Client: Which surface does this nanobody cover on its target, a thioredoxin domain-containing protein from Arcobacter?

Target: MKAISNLEQIKEIIASREALIIYFSSKSCSVCKVLKPKIEKEVSSYFDKISFFEIKIEESLEISSYFTVFQAPTILFYLDGKEFLKEGKNISISAFINAIKRPYEMFYGE

Starting nanobody: QVQLVESGGGLVQAGGSLRLSCAASGSVSSFTAAGWYRQAPGKQRELVAAIFVSGKTRYADSVKGRFTLSRDNAKNTVYLQMNSLKPEDTAVYYCNVPYYNSYWGQGTQVTVSS

In silico complex, binder last:
Amino acid sequence: MKAISNLEQIKEIIASREALIIYFSSKSCSVCKVLKPKIEKEVSSYFDKISFFEIKIEESLEISSYFTVFQAPTILFYLDGKEFLKEGKNISISAFINAIKRPYEMFYGE
Amino acid sequence: QVQLVESGGGLVQAGGSLRLSCAASGSVSSFTAAGWYRQAPGKQRELVAAIFVSGKTRYADSVKGRFTLSRDNAKNTVYLQMNSLKPEDTAVYYCNVPYYNSYWGQGTQVTVSS
Repeated sequence: MKAISNLEQIKEIIASREALIIYFSSKSCSVCKVLKPKIEKEVSSYFDKISFFEIKIEESLEISSYFTVFQAPTILFYLDGKEFLKEGKNISISAFINAIKRPYEMFYGE
Repeated sequence: QVQLVESGGGLVQAGGSLRLSCAASGSVSSFTAAGWYRQAPGKQRELVAAIFVSGKTRYADSVKGRFTLSRDNAKNTVYLQMNSLKPEDTAVYYCNVPYYNSYWGQGTQVTVSS
């Protein structure tokens, strides 16, 4: 999972229209530390075309404001330049995976 | 909460055309993406075509050049224009909107006679 701190860079990635997950965390969030490797493992086992990025809210307030994300953990799924899914606080990894399977299949044909 | 209604199926001779419609109602005000799947007897449901709000489309290799997706955002409806139909296209066609927990229609039968 890549750390990113530049809003312009994130906008360029979204403009590429490829699938991406943006994971919002904070240094004080102990749940975030446990959840991050679980999300990475589960997503990579089902999907090979999704890019992962991590945003630390306190280090990237401009980015957090742009996406209107002020809680950690929060996970966003983008595809085709659009937000498909935003989950926060009590994230179910299995529910998240199931929710993105169909749009991923439709977009990539796999 | 979301209700999908497929229409436009029927019996047609090989080489003919049909236009399927999928109208959405309920809590979804617009499609981010929508697609058509089909299922022939004894086979698994397969993706036929998909359209995204950006206008991007994707087609199964078996239908490329013969089928065309389009959308009418004012009516919350997607259309599948099926030309040069073959007996192999015989199936129940299902509309799908992949928004949180995916919604399906009831299906519309397409039968292509030789």

Consultant: It covers a strand bearing the target's Phe84 and a helix bearing Met106 and Phe107, a hydrophobic patch bordered by charged residues. Numbering is sequential along each chain, not by an antibody scheme. All structures and changes in binding here are computed predictions, not laboratory measurements.

Client: Take Ala33Val/Phe52Leu/Ser54Glu. The binder's Ala33, in CDR1, touches target Phe84. In CDR2, Phe52 contacts target Asp80, Phe84, Met106 and Phe107, and Ser54 hydrogen-bonds to target Arg17 and Asp80.

Consultant: The modelled interface deteriorates sharply, leaving no reliable pose. Losing the ring or placing an acid near target Asp80 could be responsible.

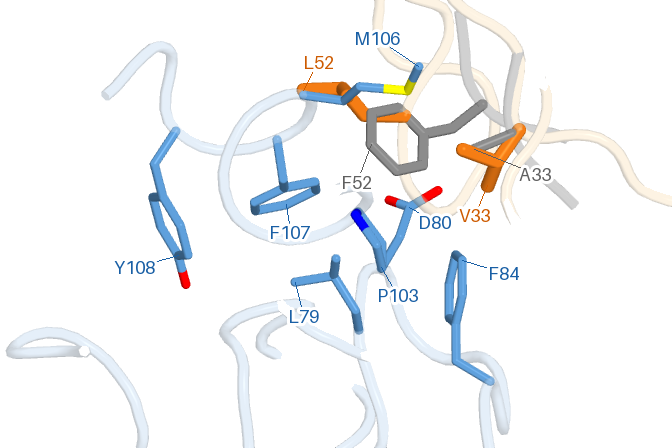
Phe52Leu/Ala33Val laid onto the earlier pose near target Phe84, Met106 and Phe107, with old side chains gray, new ones orange and target residues blue. The close-ups each come from a single predicted structure, whose polar contacts are dashed; the text follows the consensus of the predictions, so the two can differ.

Client: What about Ser54Gly/Ser102Asn? Ser54 has those hydrogen bonds, and the binder's Ser102, in CDR3, grazes target Arg102.

Consultant: The pair is predicted to destabilize the complex, and the pose is uncertain. The missing Ser54 hydroxyl may matter.

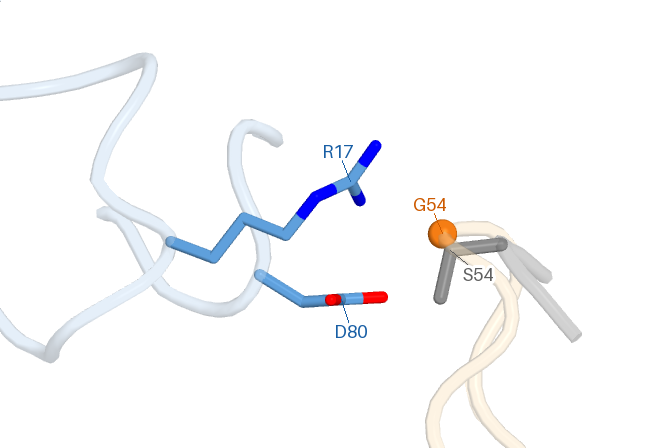
Ser54Gly beside target Arg17 and Asp80.

Client: And Thr32Leu, where the CDR1 threonine rests on target Phe84?

Consultant: The modelled interface improves greatly, making this the best design so far. Leu32 reaches target Lys82 as well as Phe84, and binder Phe52 gains target Leu79. The longer nonpolar side chain probably covers the strand more fully.

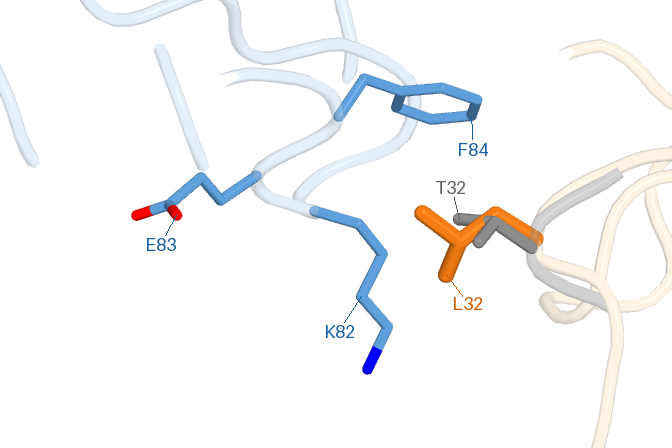
Thr32Leu beside target Lys82 and Phe84.

Client: Keeping Leu32, what does Gly35Ile/Phe52Tyr do? Gly35, in CDR1, brushes target Met106, and Phe52 sits on the hydrophobic patch.

Consultant: It is predicted to destabilize the complex severely. No dependable pose emerges, so crowding by either larger residue is only a guess.

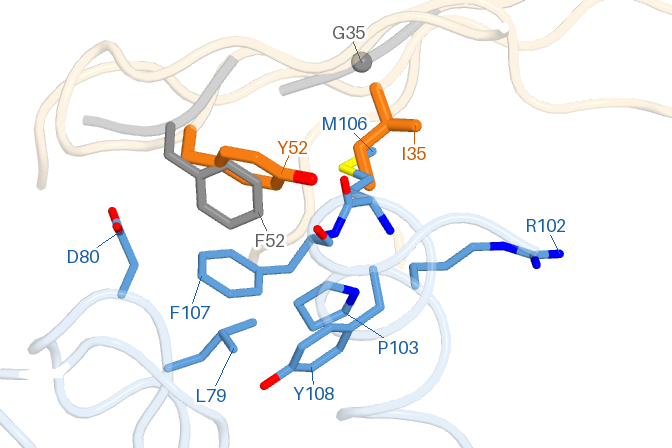
Phe52Tyr/Gly35Ile laid onto the earlier pose near target Met106 and Phe107.

Client: How about Ala34Gly/Ser102Phe? Ala34, in CDR1, hardly meets target Met106, and binder Ser102 only skims target Arg102.

Consultant: The modelled interface deteriorates badly, with no trustworthy placement. Such faint original contacts don't explain it.

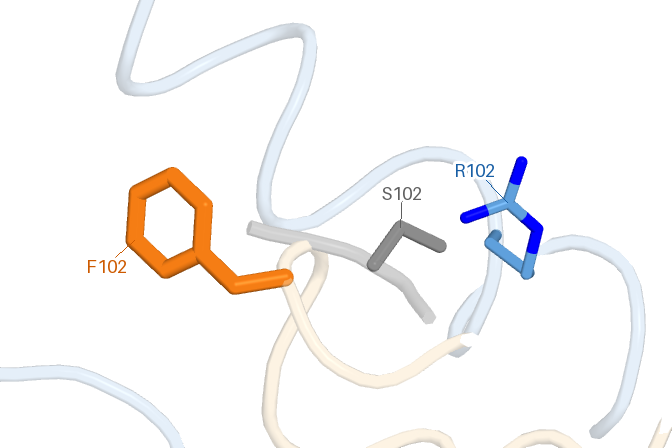
Binder Ser102Phe beside target Arg102.

Client: In CDR3, Asn96 touches target Met106, while Pro98 touches target Arg102, Pro103 and Met106. What comes of Asn96Val/Pro98Ile?

Consultant: These mutations are predicted to stabilize the complex, and both are kept. Val96 retains target Met106, Ile98 adds target Phe84, and the binder's framework Tyr37 gains a hydrogen bond to target Arg102. Branched nonpolar residues plausibly suit this patch, though neither can be credited alone.

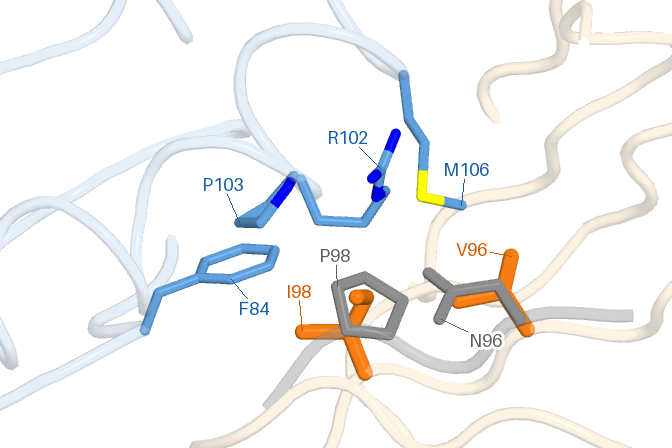
Pro98Ile/Asn96Val against target Phe84, Arg102, Pro103 and Met106.

Client: Then Phe52Tyr/Ile98Leu/Tyr100Lys? Phe52 and Ile98 lie on the patch, and CDR3's Tyr100 now just grazes target Phe84 and Leu85.

Consultant: The modelled interface deteriorates steeply. Tyr52 keeps the ring's contacts and adds hydrogen bonds to the target backbone at Pro103 and Phe107. Leu98 loses target Arg102, and Lys100 scarcely reaches target Phe84. Burying a hydroxyl may cost more than its bonds repay, but the effects are entangled.

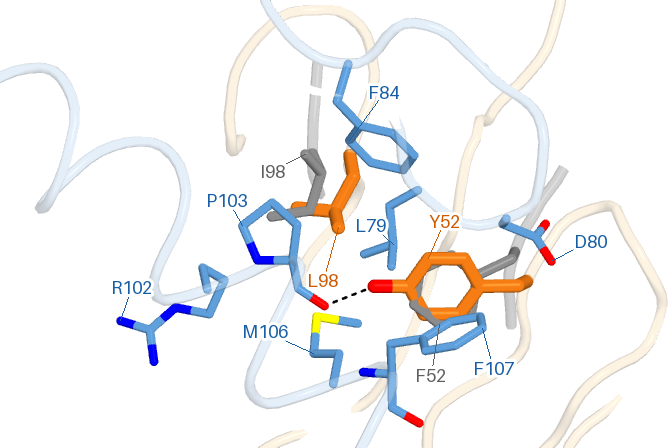
Phe52Tyr/Ile98Leu near target Phe84, Pro103 and Phe107.

Client: Consider Arg58Lys/Ile98Thr. Ile98 is on the patch, and CDR2's Arg58 lies along target Phe107, Tyr108 and Gly109, hydrogen-bonding to the Phe107 backbone.

Consultant: This is predicted to destabilize the complex greatly. Lys58 keeps only the hydrogen bond, and Thr98 makes marginal contact. Binder Ala33 gains target Met106, but Phe52 loses target Phe84. Reduced nonpolar packing seems a likely cause.

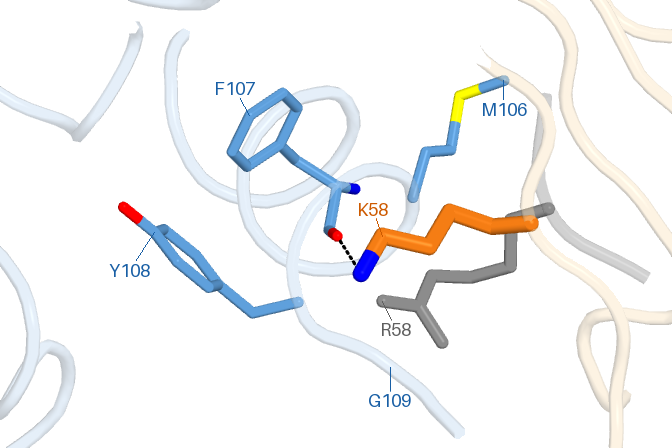
Arg58Lys beside target Phe107, Tyr108 and Gly109.

Client: What of Gly35Asp/Phe52Leu, changing the glycine near target Met106 and the ring on the patch?

Consultant: The modelled interface deteriorates drastically, without a credible pose. A buried charge, the lost ring or both could account for it.

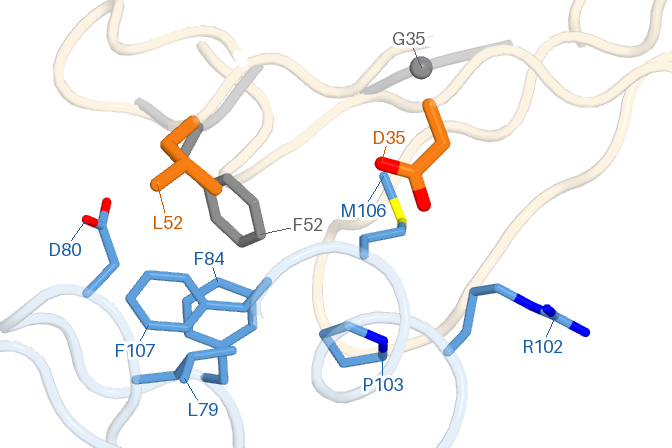
Phe52Leu/Gly35Asp laid onto the earlier pose near target Phe84 and Met106.

Client: And Ala34Ser, at the alanine that brushes target Met106?

Consultant: The modelled interface is essentially unchanged, so Ala34 stays. Serine makes the same faint contact, suggesting that a small hydroxyl is tolerated but adds little.

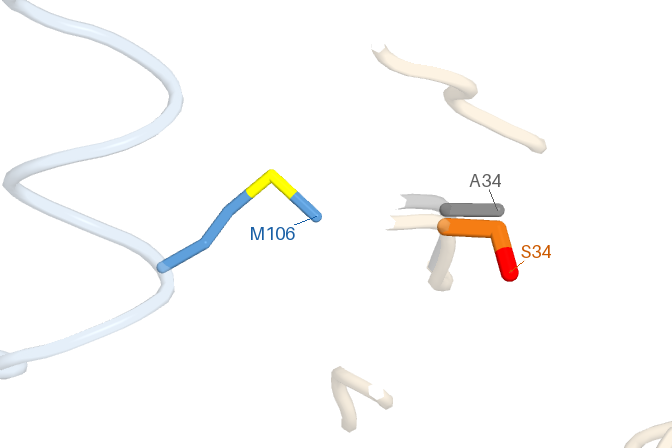
Ala34Ser beside target Met106.

Client: How does Ala33Thr/Phe52Ile fare? Both original residues touch target Phe84, with Phe52 spanning the wider patch.

Consultant: It is predicted to destabilize the complex strongly, and the placement is unresolved. Side chains that branch close to the backbone may fit poorly here.

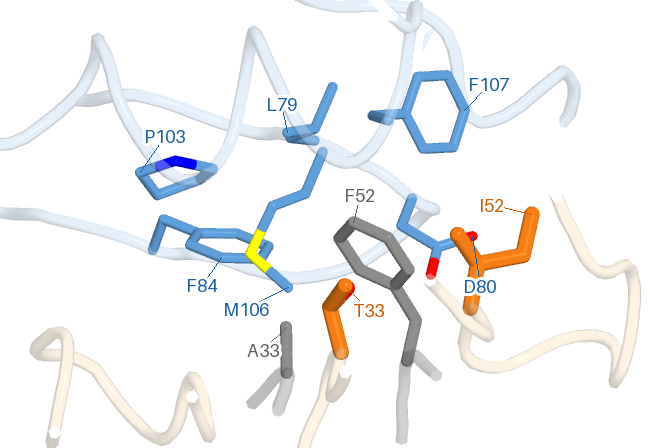
Phe52Ile/Ala33Thr near target Phe84, Met106 and Phe107.

Client: In CDR2, Lys56 leans on target Phe107, while Tyr100 skims the target's strand. What happens with Lys56Ile/Tyr100Ile?

Consultant: The modelled interface deteriorates. Ile56 keeps target Phe107 and adds Arg17, while Ile100 grazes target Phe84, so the contacts offer no clear reason.

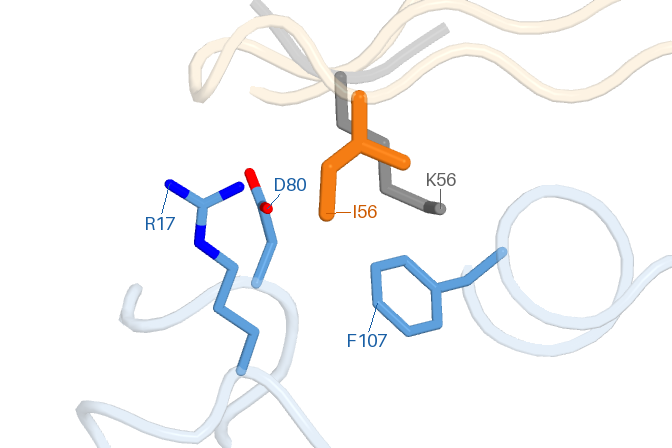
Lys56Ile near target Arg17 and Phe107.

Client: And Val53Ile/Val96Tyr/Asn101Gln? CDR2's Val53 touches target Lys82, Val96 touches target Met106, and CDR3's Asn101 has no consistent partner.

Consultant: The modelled interface improves, and all three join the best design so far. Tyr96 spans target Arg102 and Met106, Ile53 stays on target Lys82, and Gln101 remains unengaged. Binder Ser54 gains packing against target Arg17, although Ile98 loses target Arg102 and Met106, and Tyr37 loses its bond to Arg102. The new ring may take over that part of the helix, but its effect isn't isolated.

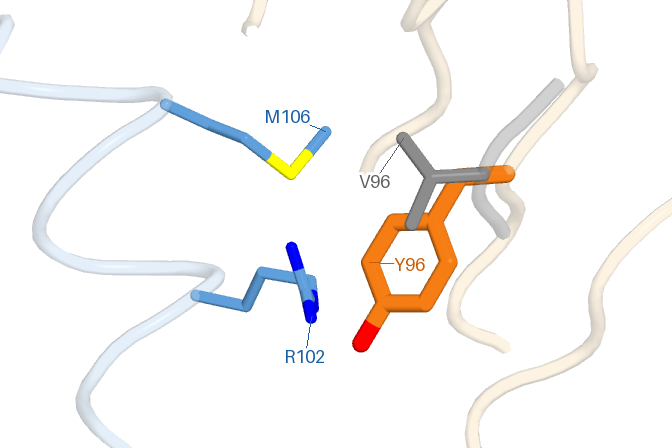
Val96Tyr beside target Arg102 and Met106.

Client: What about Ala50Met/Ser54Asn? CDR2's Ala50 sits against target Met106, and Ser54 touches target Arg17 while bonding to Asp80 through backbone and side chain.

Consultant: The pair is predicted to destabilize the complex severely, leaving no convincing pose. Either site may lack room for a larger residue.

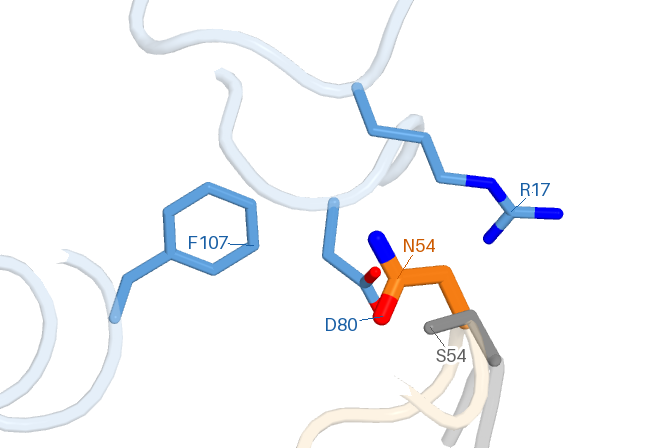
Ser54Asn laid onto the earlier pose near target Arg17 and Asp80.

Client: Take Lys56Arg/Arg58Asn. Lys56 rests on target Phe107, and Arg58 runs along target Phe107 to Gly109, bonding to the Phe107 and Tyr108 backbone.

Consultant: Together they are predicted to stabilize the complex, and both carry forward. Arg56 contacts target Phe107 and hydrogen-bonds to its backbone, while Asn58 bonds to the backbone of target Met106. They may satisfy exposed carbonyls at the helix end.

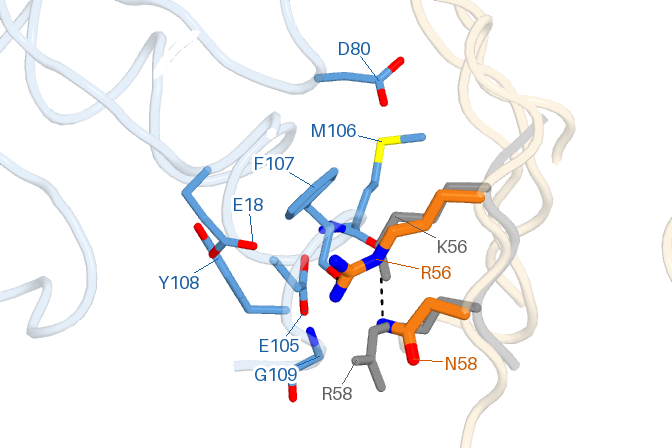
Arg58Asn/Lys56Arg near target Met106, Phe107 and Tyr108.

Client: And Ala50Val alone, where alanine meets target Met106?

Consultant: The modelled interface deteriorates sharply. Val50 still touches Met106, but the binder's framework Tyr37 and Leu47 both lose target Glu105. New hydrogen bonds from Tyr37 to target Arg102 and Ser54 to target Arg17 don't compensate. The extra bulk probably shifts the binder along the helix.

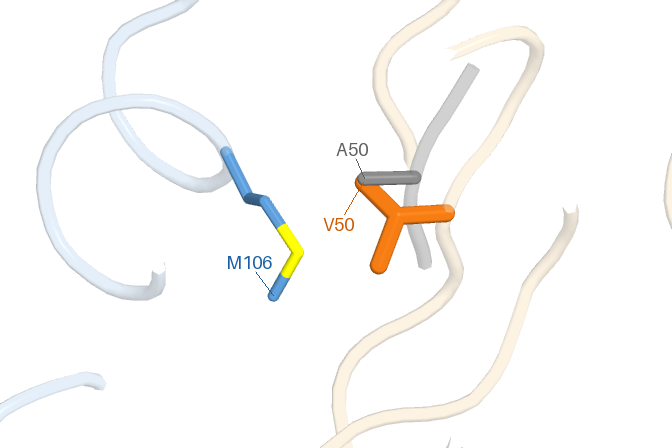
Ala50Val beside target Met106.

Client: What does Phe52Val do? The ring touches target Leu79, Asp80, Phe84, Met106 and Phe107.

Consultant: It is predicted to destabilize the complex. Of those partners, Val52 keeps only Asp80 and Phe107. Target Met106 trades binder Tyr37 for Ala33, and binder Asn58 picks up target Phe107 and Gly109. Valine seems too short to bridge the patch.

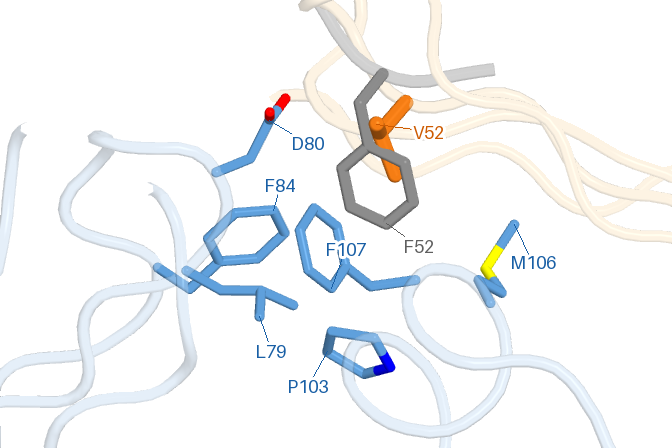
Phe52Val near target Leu79, Phe84, Met106 and Phe107.

Client: And Ser54Lys, at the serine touching target Arg17 and bonded to Asp80?

Consultant: The modelled interface deteriorates. Lys54 lies against both and keeps the backbone hydrogen bond, but the side-chain bond is gone. A positive charge apparently cannot replace the small hydroxyl.

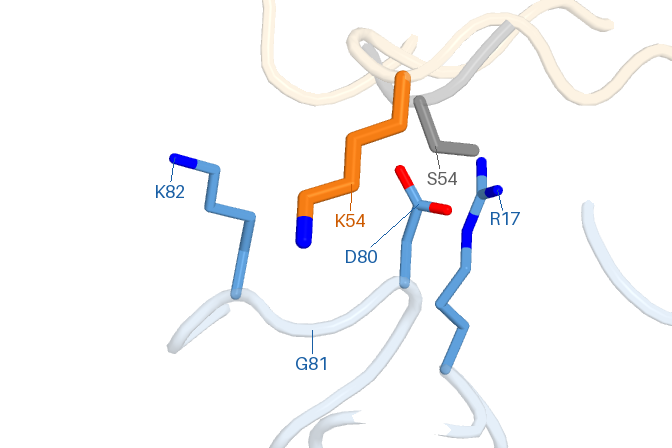
Ser54Lys beside target Arg17 and Asp80.

Client: Which design is best overall?

Consultant: The one carrying Thr32Leu/Val53Ile/Lys56Arg/Arg58Asn/Asn96Tyr/Pro98Ile, whose modelled interface improves greatly on the start and is confidently predicted.

Its sequence: QVQLVESGGGLVQAGGSLRLSCAASGSVSSFLAAGWYRQAPGKQRELVAAIFISGRTNYADSVKGRFTLSRDNAKNTVYLQMNSLKPEDTAVYYCYVIYYQSYWGQGTQVTVSS

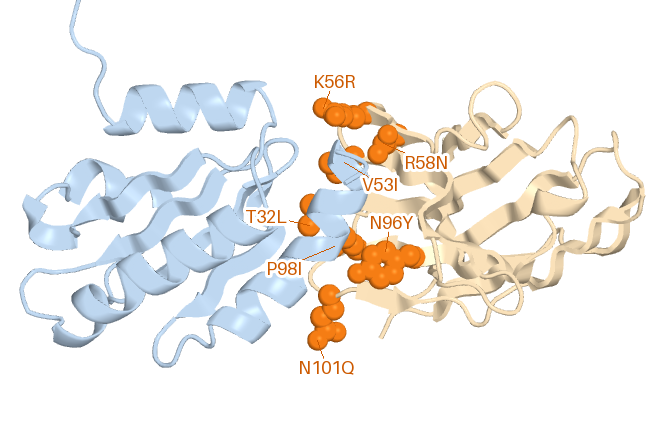
The whole final complex, with the target pale blue, the binder pale orange and side chains that differ from the start as orange spheres.

Client: So what does this target want from a binder?

Consultant: The predictions favor nonpolar cover over the target's Phe84, Met106 and Phe107. On the binder, that means phenylalanine at 52 bridging strand and helix, leucine at 32 on the strand, and tyrosine at 96 with isoleucine at 98 along the helix. Only Leu32's benefit is shown in isolation.

Around the rim, they favor binder Ser54 bonded to target Asp80, the Arg56 and Asn58 pair bonded to the target's helix end, and framework Tyr37 and Leu47 against target Glu105.

They disfavor enlarging the binder's Ala50 or replacing Phe52 or Ser54. Bulk or charge at binder position 35 and branching at 33 also look risky, though those mutations always come with a change to Phe52.